# Antibody Fv against a polymerase beta nucleotidyltransferase domain

The Fv covers a surface made of two helical stretches and their adjoining loops, where hydrophobic side chains lie among glutamates and a lysine. The target is a polymerase beta nucleotidyltransferase domain-containing protein from Bacteroidota. Nothing here rests on binding measurements, and every structure and outcome is computed.

Target sequence: MISQIRDHSEEIKMICKDHFVSKLFLFGSAVNGVFKPESDLDFAVLFSEKLTPLEHGEAFFSLQNALEKLFGRKVDLISYRVVKNPIFKEELDKTKITLYAA

Starting Fv: VH: EVQLVQSGAEVKKPGSSVKVSCKASGGTIRKYIVSWVRQAPGQGLEWMGGILPVMGLINYAQKFQGRVTITADESTSTAYMELSSLRSEDTAVYYCARPRFMAPLEKSWGQGTLVTVSS VL: NFMLTQPHSVSESPGKTVTISCTRSSGNIGDGHVYWYQQRPGSAPTTVIYRDDKRLSGVPDRFSGSIDSSSNSASLTISGLKTEDEADYYCQSFDQSVNDAVFGGGTKLTVL

Computed backbone of the complex, before any changes:
């Protein structure tokens, strides 16, 4: 699965630039090799610090839609900046793969 | 192209309320910010607040907190701004806008709604 | 909370270049995106510049926006000035501390 995502690296770059993404991470089953044809793709995102809460919300849904269109499957998108659970955050930080950094 | 079409001019008495509508023609408002901006006669632009309908996320300018209510009806692609306890200094043209960084529209401002508050 | 200060008026001859400044009173101009709006008399505002330096579709390339961190300001520059550029111009940014949009006071551009 990671190689299929890497094949779209230029599209991911353009989408991230258009959505004010600072960093985009892949995590979950697509990273650990347990990935089924019906599996969702899990991404975590950091947006530009220049975004207000309203702008962050608009960019979030627009980015989710763009990634779903690109990969043809459901995308679970989380905002990295608002992850509060320390156990989940530690696991995310240990397993995530950086797909884009501004 | 999505266009923002606002309701018509209104004349109101002090102490009353006004509700201005802003309909997105040719599209939806669901996943886009709709902002409200007013302009008193001979004065500059003043932001009142905004809404992102899909999240129900609303932000009001501090000056208008407690007097302004911003809502949206996604089924009709219409945003609303209601201003209560009207005073003569609330006489202004009220605009809705999508001054948004994400693929901004060529016509990102409504035509304006004149609200006149007089006794 | 911060203010955006613009000159009240500027004037210049056709064919020349004018720059309208937008100075942020506190914090950093780079902390939020800057927008520029044009308003002709009796008309609704229109967006000219978004995200600091990007022109809206249909805006002539003689309009440009910039940020100057050293003076804590944004600028709208109009080159090859035409009489149709005569209008009021507003800058706008966001105050992230209170999540408010902040408009400058506006600048009347006269083309003599």
């Amino acid at each position: 699965m990671i190689s299929q995502i890497r094949d779209h690296s230029e599209e991911i770059k353009m989408i991230c630039k258009d959505h004010f993404v600072s960093k985009l991470f892949l995590f979950g089953s697509a990273v650990n090799g347990v990935f089924k044809p019906e599996s969702d793709l899990d991404f975590a995102v950091l947006f530009s610090e220049k975004l207000t809460p309203l702008e962050h919300g608009e960019a979030f849904f627009s980015l989710q839609n763009a990634l779903e269109k690109l990969f043809g499957r459901k995308v679970d998108l989380i905002s990295y900046r608002v992850v509060k659970n320390p156990i989940f955050k530690e696991e995310l930080d240990k397993t995530k793969i950086t797909l884009y950094a501004a | 192209e999505v266009q923002l079409v606002q309701s018509g001019a209104e004349v109101k008495k002090p102490g009353s309320s006004v509700k201005v509508s802003c309909k997105a023609s040719g599209g939806t408002i669901r996943k886009y910010i709709v902002s409200w901006v007013r302009q008193a006669p001979g004065q500059g632009l003043e932001w009142m607040g905004g809404i992102l309908p899909v999240m129900g996320l609303i932000n009001y300018a501090q000056k208008f907190q407690g007097r302004v209510t911003i809502t949206a009806d996604e089924s009709t692609s219409t945003a609303y701004m209601e201003l209560s306890s009207l005073r003569s200094e609330d006489t202004a043209v009220y605009y809705c806008a999508r001054p948004r960084f994400m693929a901004p529209l060529e016509k990102s401002w409504g035509q304006g709604t004149l609200v006149t508050v007089s006794s | 909370n911060f203010m955006l200060t613009q000159p009240h008026s500027v004037s210049e001859s056709p064919g020349k270049t004018v720059t309208i400044s937008c100075t942020r009173s506190s914090g950093n101009i780079g902390d939020g995106h800057v927008y520029w709006y044009q308003q002709r008399p009796g008309s609704a505002p229109t967006t000219v510049i978004y995200r600091d330096d990007k022109r809206l579709s249909g805006v002539p390339d003689r309009f440009s926006g910039s940020i100057d961190s050293s003076s804590n300001s944004a600028s709208l520059t109009i080159s090859g000035l035409k009489t149709e550029d005569e209008a009021d111009y507003y800058c706008q940014s966001f105050d992230q501390s209170v999540n408010d949009a902040v408009f400058g006071g506006g600048t009347k551009l006269t083309v003599l």

Residues are numbered sequentially along each chain, with no antibody numbering scheme, and Fv residues are labelled heavy or light. The heavy chain mostly covers the target helix from P53 to S62. The light chain mostly meets the target loop from E49 to T52, and both chains reach target F20 and E55. Each design is made from the current lead and compared with it, beginning with the starting Fv.

## The target's 49–52 loop and the start of the helix

Heavy L57I changes a CDR-H2 leucine that rests against target P53 and L54. Set against the current lead, the variant is predicted to be a weaker binder. No reliable pose emerges, so the isoleucine's contacts are unknown. Its side chain branches closer to the backbone, which may fit this end of the helix less well.

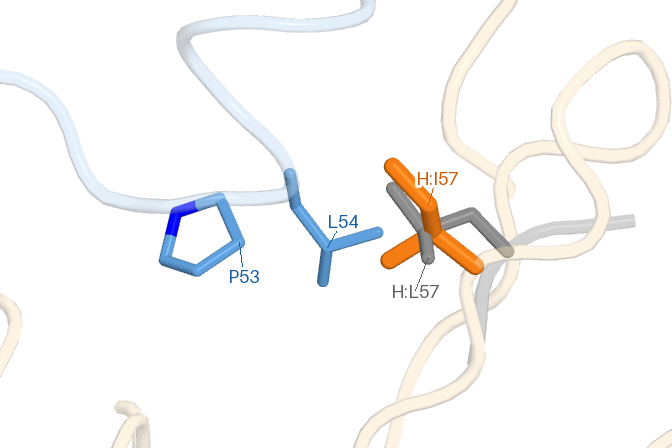
Heavy L57I beside target P53 and L54, with the old side chain in gray, the new one in orange and target residues in blue. These views use one predicted model apiece and draw its polar contacts as dashes; the text goes by what most predictions agree on, which may be fewer bonds.

Light Q96E alters a CDR-L3 glutamine that lies against target K50 and hydrogen bonds to the backbone of target E49 and K50. The variant is dropped, as it is expected to bind worse. Its placement on the target is uncertain. A likely reason for the loss is that glutamine can donate hydrogen bonds to backbone carbonyls, while charged glutamate cannot.

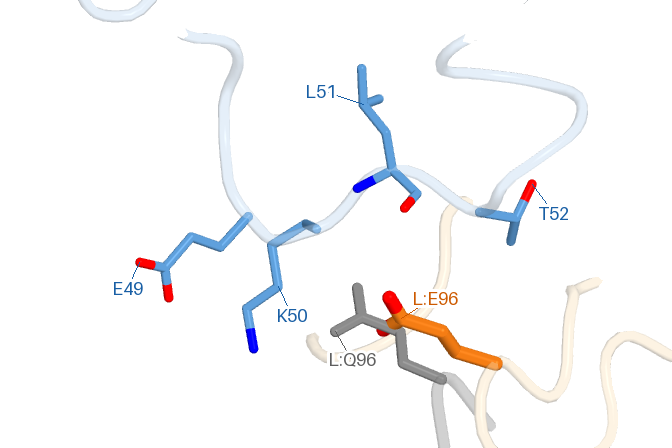
Light Q96E with target E49, K50, L51 and T52.

Light D31N removes the charge from a CDR-L1 aspartate that only grazes target K50. The computed verdict is neutral, and the lead stays. Asparagine is just as peripheral, which suggests that the charge contributes little here.

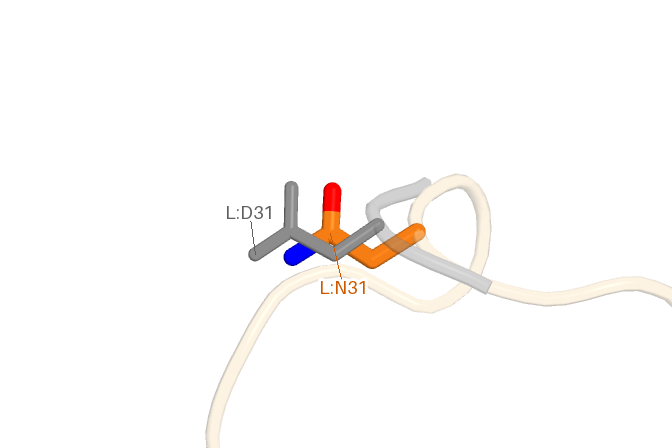
Light D31N, with no target residue near enough to be drawn.

Light D31S puts a smaller polar residue in place of the same aspartate, at the fringe of target K50. In predicted binding it is probably indistinguishable from the current lead, and it is not carried forward. Serine also makes little contact. Light R51 gains a hydrogen bond to the backbone of target D18, with no evident net benefit.

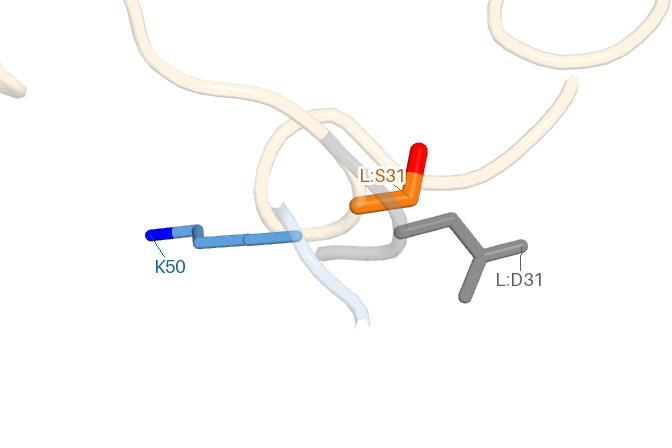
Light D31S near target K50.

## The helix face under CDR-H1 and CDR-H2

Heavy I33Y replaces a CDR-H1 isoleucine that sits against target L54 and E58 and makes a backbone hydrogen bond to that glutamate. The modelled interaction suffers badly. The variant has no dependable bound structure, but the tyrosine ring is plausibly too large for a position so close to the helix.

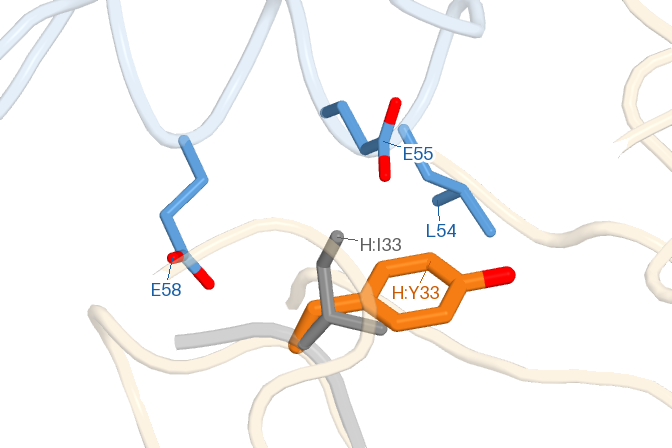
Heavy I33Y laid onto the earlier design's pose, with target L54, E55 and E58.

Heavy V54L lengthens a CDR-H2 side chain that touches target F61. The prediction marks it as probably a worse binder, so the starting Fv remains the lead. The new contacts cannot be assigned with confidence. Since both residues are hydrophobic, size or shape is the likelier cause.

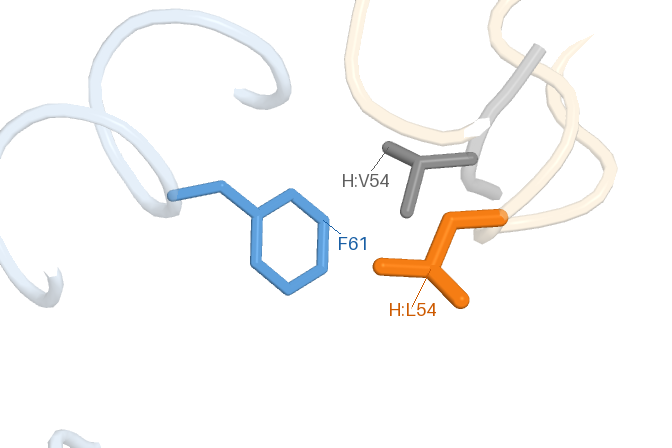
Heavy V54L next to target F61.

## The patch around target F20

Light H33F changes a CDR-L1 histidine that contacts target F20 and K50. Compared with the current lead, the variant is a stronger predicted binder, and it becomes the lead. Phenylalanine keeps those contacts and adds target L51. Heavy M102 gains a backbone hydrogen bond to target E58 and loses touch with target F20. A nonpolar side chain probably suits this patch, where even the lysine offers a hydrocarbon stem to pack against.

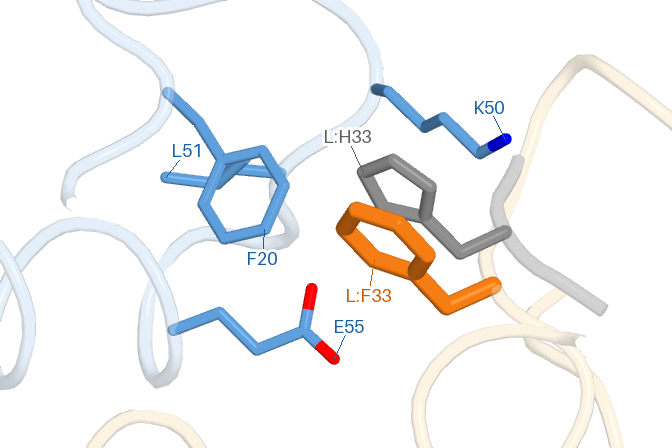
Light H33F among target F20, K50, L51 and E55.

Heavy M102L changes a CDR-H3 methionine that now meets target H19, E58, A59 and S62, with its backbone hydrogen bond to E58. The variant is a keeper, predicted to bind better, and the lead now carries light H33F + heavy M102L. Leucine contacts target H19, F20 and E58. Heavy K31 gains contact with target F61, and heavy L52 and F101 with target E58, although the backbone hydrogen bonds from heavy 101 and 102 to that glutamate disappear. Leucine is less flexible than methionine and restores the contact with target F20, and either feature may account for the gain.

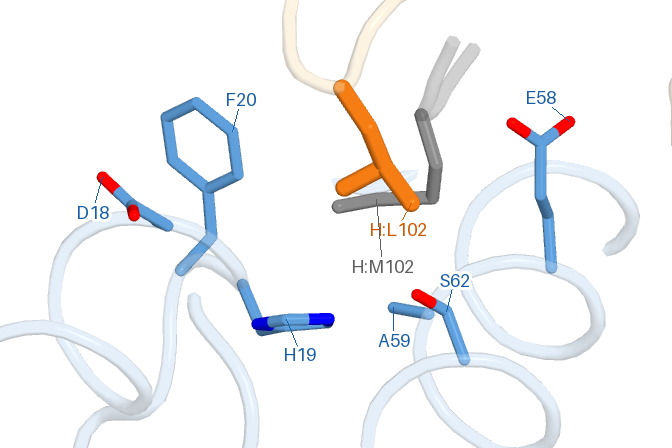
Heavy M102L with target D18, H19, F20, E58, A59 and S62.

Light F33Q puts a polar amide in place of the ring that touches target F20, K50 and L51. The predicted verdict is a loss, and phenylalanine stays. Glutamine reaches only target F20, and light Y35 loses its hydrogen bond to target E55. The heavy chain's contacts shift too: heavy M55 leaves target G57 and heavy F101 leaves target A59, while heavy K31 hydrogen bonds to target N65 and heavy L57 meets target P53 and L54. The cost may come from partly burying an amide against a hydrophobic surface.

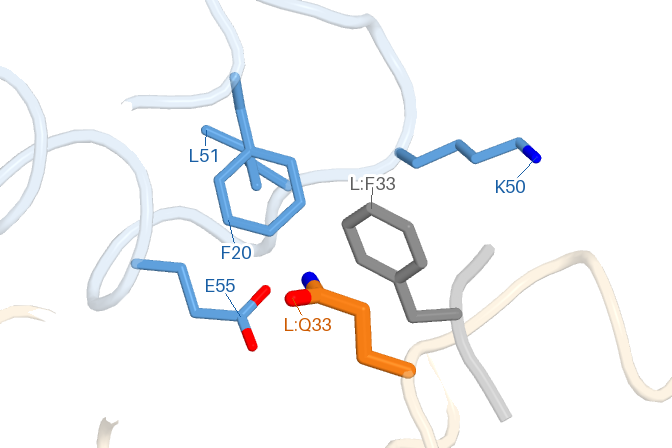
Light F33Q among target F20, K50, L51 and E55.

## Along the helix, from target T52 to E58

Heavy I58L swaps isomers at a CDR-H2 position that only brushes target L54. Its modelled affinity is probably no different from that of the current lead, which is retained. Leucine is equally marginal, so the position of the branch seems to matter little.

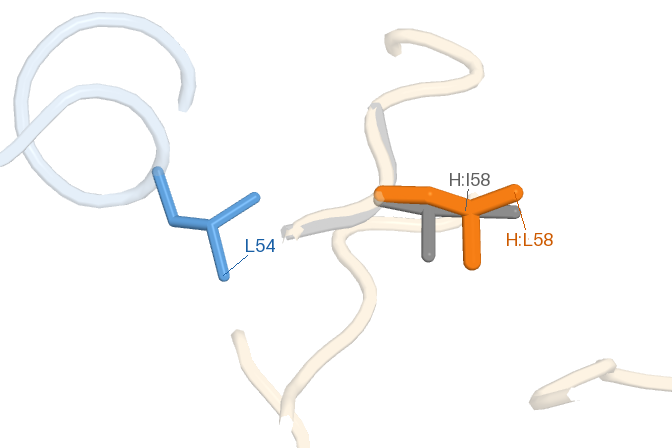
Heavy I58L near target L54.

Heavy Y32H puts a smaller ring in CDR-H1, where tyrosine has only slight contact with target E58. The predicted interaction is essentially unaffected, and tyrosine stays. Histidine also just skims the glutamate, suggesting that little depends on which of these rings is present.

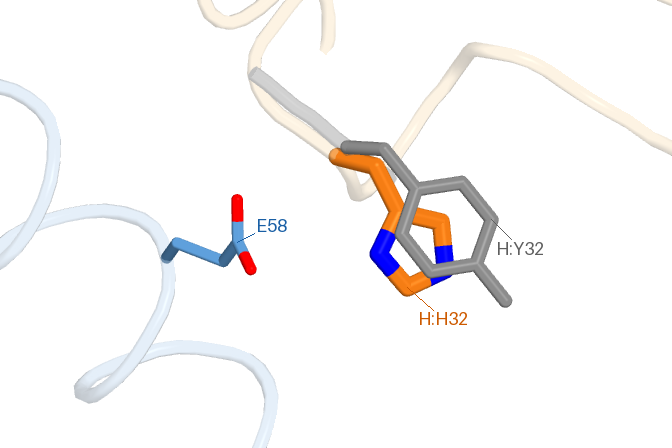
Heavy Y32H near target E58.

Light F94L replaces a CDR-L3 phenylalanine that lies over target T52 and P53. It is computed to be probably a far worse binder and is set aside. Leucine holds on to target T52 but no longer reaches P53. Aromatic rings stack well against proline, which may be part of the reason, though that lost contact alone does not explain so large a drop.

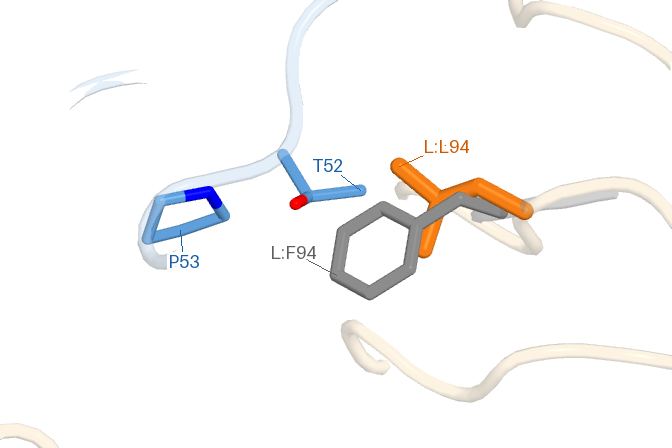
Light F94L with target T52 and P53.

Light N99I makes a hydrophobic residue of the CDR-L3 asparagine beside target P53. The prediction shows no gain and no loss, and the lead is unchanged. Isoleucine touches the same proline and finds no new partner, so its extra hydrophobic surface apparently goes unused.

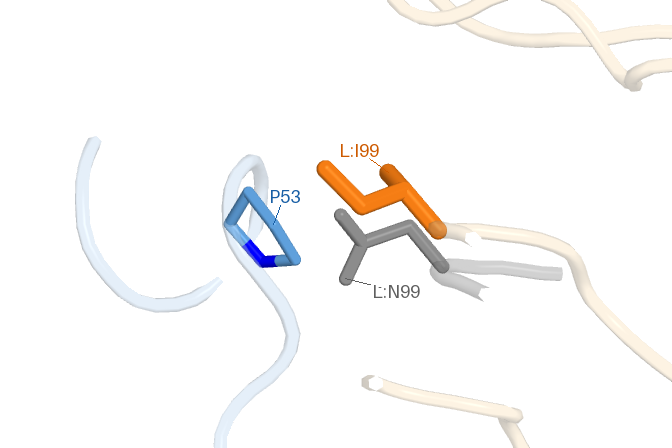
Light N99I beside target P53.

## The flanks, at target K50, F61 and F20

Light G32S adds a side chain to a CDR-L1 glycine that scarcely reaches target K50. Set against the current lead, the variant is predicted to bind more strongly, and it is carried forward with light H33F + heavy M102L. Serine hardly touches the lysine either, and heavy F101 loses its packing against target E58 and A59. The contacts do not explain the gain. One possibility is that replacing a flexible glycine steadies the loop.

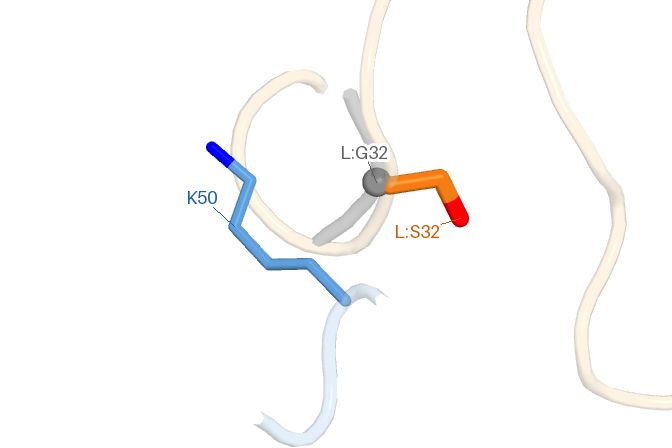
Light G32S near target K50.

Heavy V54K puts a long, charged side chain in place of the CDR-H2 valine against target F61. The variant is dropped, with worse predicted binding. Lysine still touches the ring, but neighbouring heavy M55 no longer does. Together with heavy V54L, this suggests that the site prefers a compact residue to a longer one, whether charged or not.

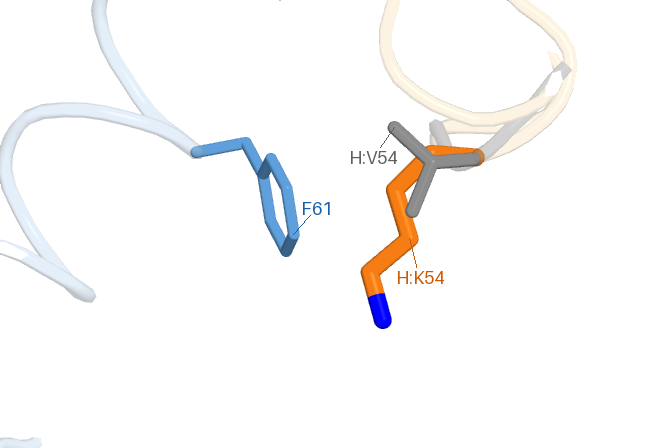
Heavy V54K next to target F61.

Light F33L exchanges the CDR-L1 ring that contacts target F20, K50 and L51 for a smaller aliphatic side chain. The computed verdict is a gain, and the variant becomes the lead. Leucine touches only target F20. Heavy L57 picks up target P53 and L54 and heavy F101 regains target E58, while heavy M55 loses target G57 and light F94 loses target P53. Glutamine has the same direct partner as leucine yet fares worse than phenylalanine, so nonpolar character probably matters more here than reach or aromaticity.

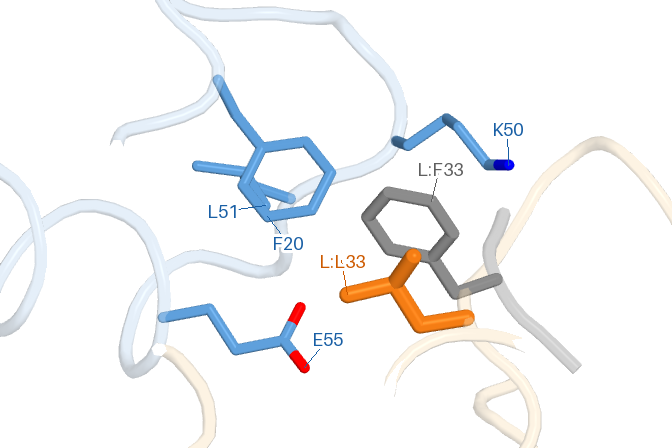
Light F33L among target F20, K50, L51 and E55.

## The whole interface

The best design of the series is heavy M102L + light G32S + light H33L, written relative to the starting Fv. It is predicted to bind far better than the start, and its interface is modelled with confidence.

Final Fv: VH: EVQLVQSGAEVKKPGSSVKVSCKASGGTIRKYIVSWVRQAPGQGLEWMGGILPVMGLINYAQKFQGRVTITADESTSTAYMELSSLRSEDTAVYYCARPRFLAPLEKSWGQGTLVTVSS VL: NFMLTQPHSVSESPGKTVTISCTRSSGNIGDSLVYWYQQRPGSAPTTVIYRDDKRLSGVPDRFSGSIDSSSNSASLTISGLKTEDEADYYCQSFDQSVNDAVFGGGTKLTVL

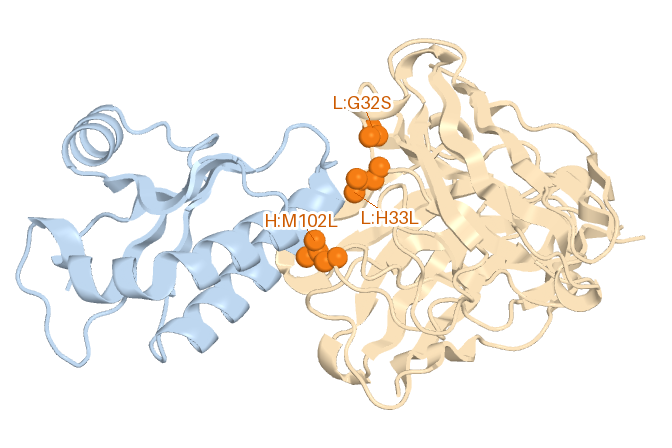
The whole final complex, with the target in pale blue, the Fv in pale orange and the side chains that differ from the start as orange spheres.

The predictions favor nonpolar cover around target F20. Leucine is the preferred residue of those tried at light 33 and heavy 102, and heavy F101 and light R51 share the patch. Along the helix they favor aliphatic side chains of particular shapes: isoleucine at heavy 33 against target L54, E55 and E58, valine at heavy 54 against target F61, and leucine at heavy 57 against target P53 and L54. They also favor phenylalanine at light 94, over target T52, and serine in place of glycine at light 32.

Polar contacts complete the modelled interface. Light Q96 hydrogen bonds to the backbone of target E49 and K50. Light Y35 hydrogen bonds to target E55 and light D52 forms a salt bridge with target K50, though no design tests those two positions. Light 31, light 99, heavy 32 and heavy 58 tolerate the mutations tried without benefit.

The changes to avoid, on these predictions, are above all a bulky ring at heavy 33 and the loss of the ring at light 94. Also disfavored are longer side chains at heavy 54, isoleucine at heavy 57, a polar residue at light 33 and a negative charge at light 96.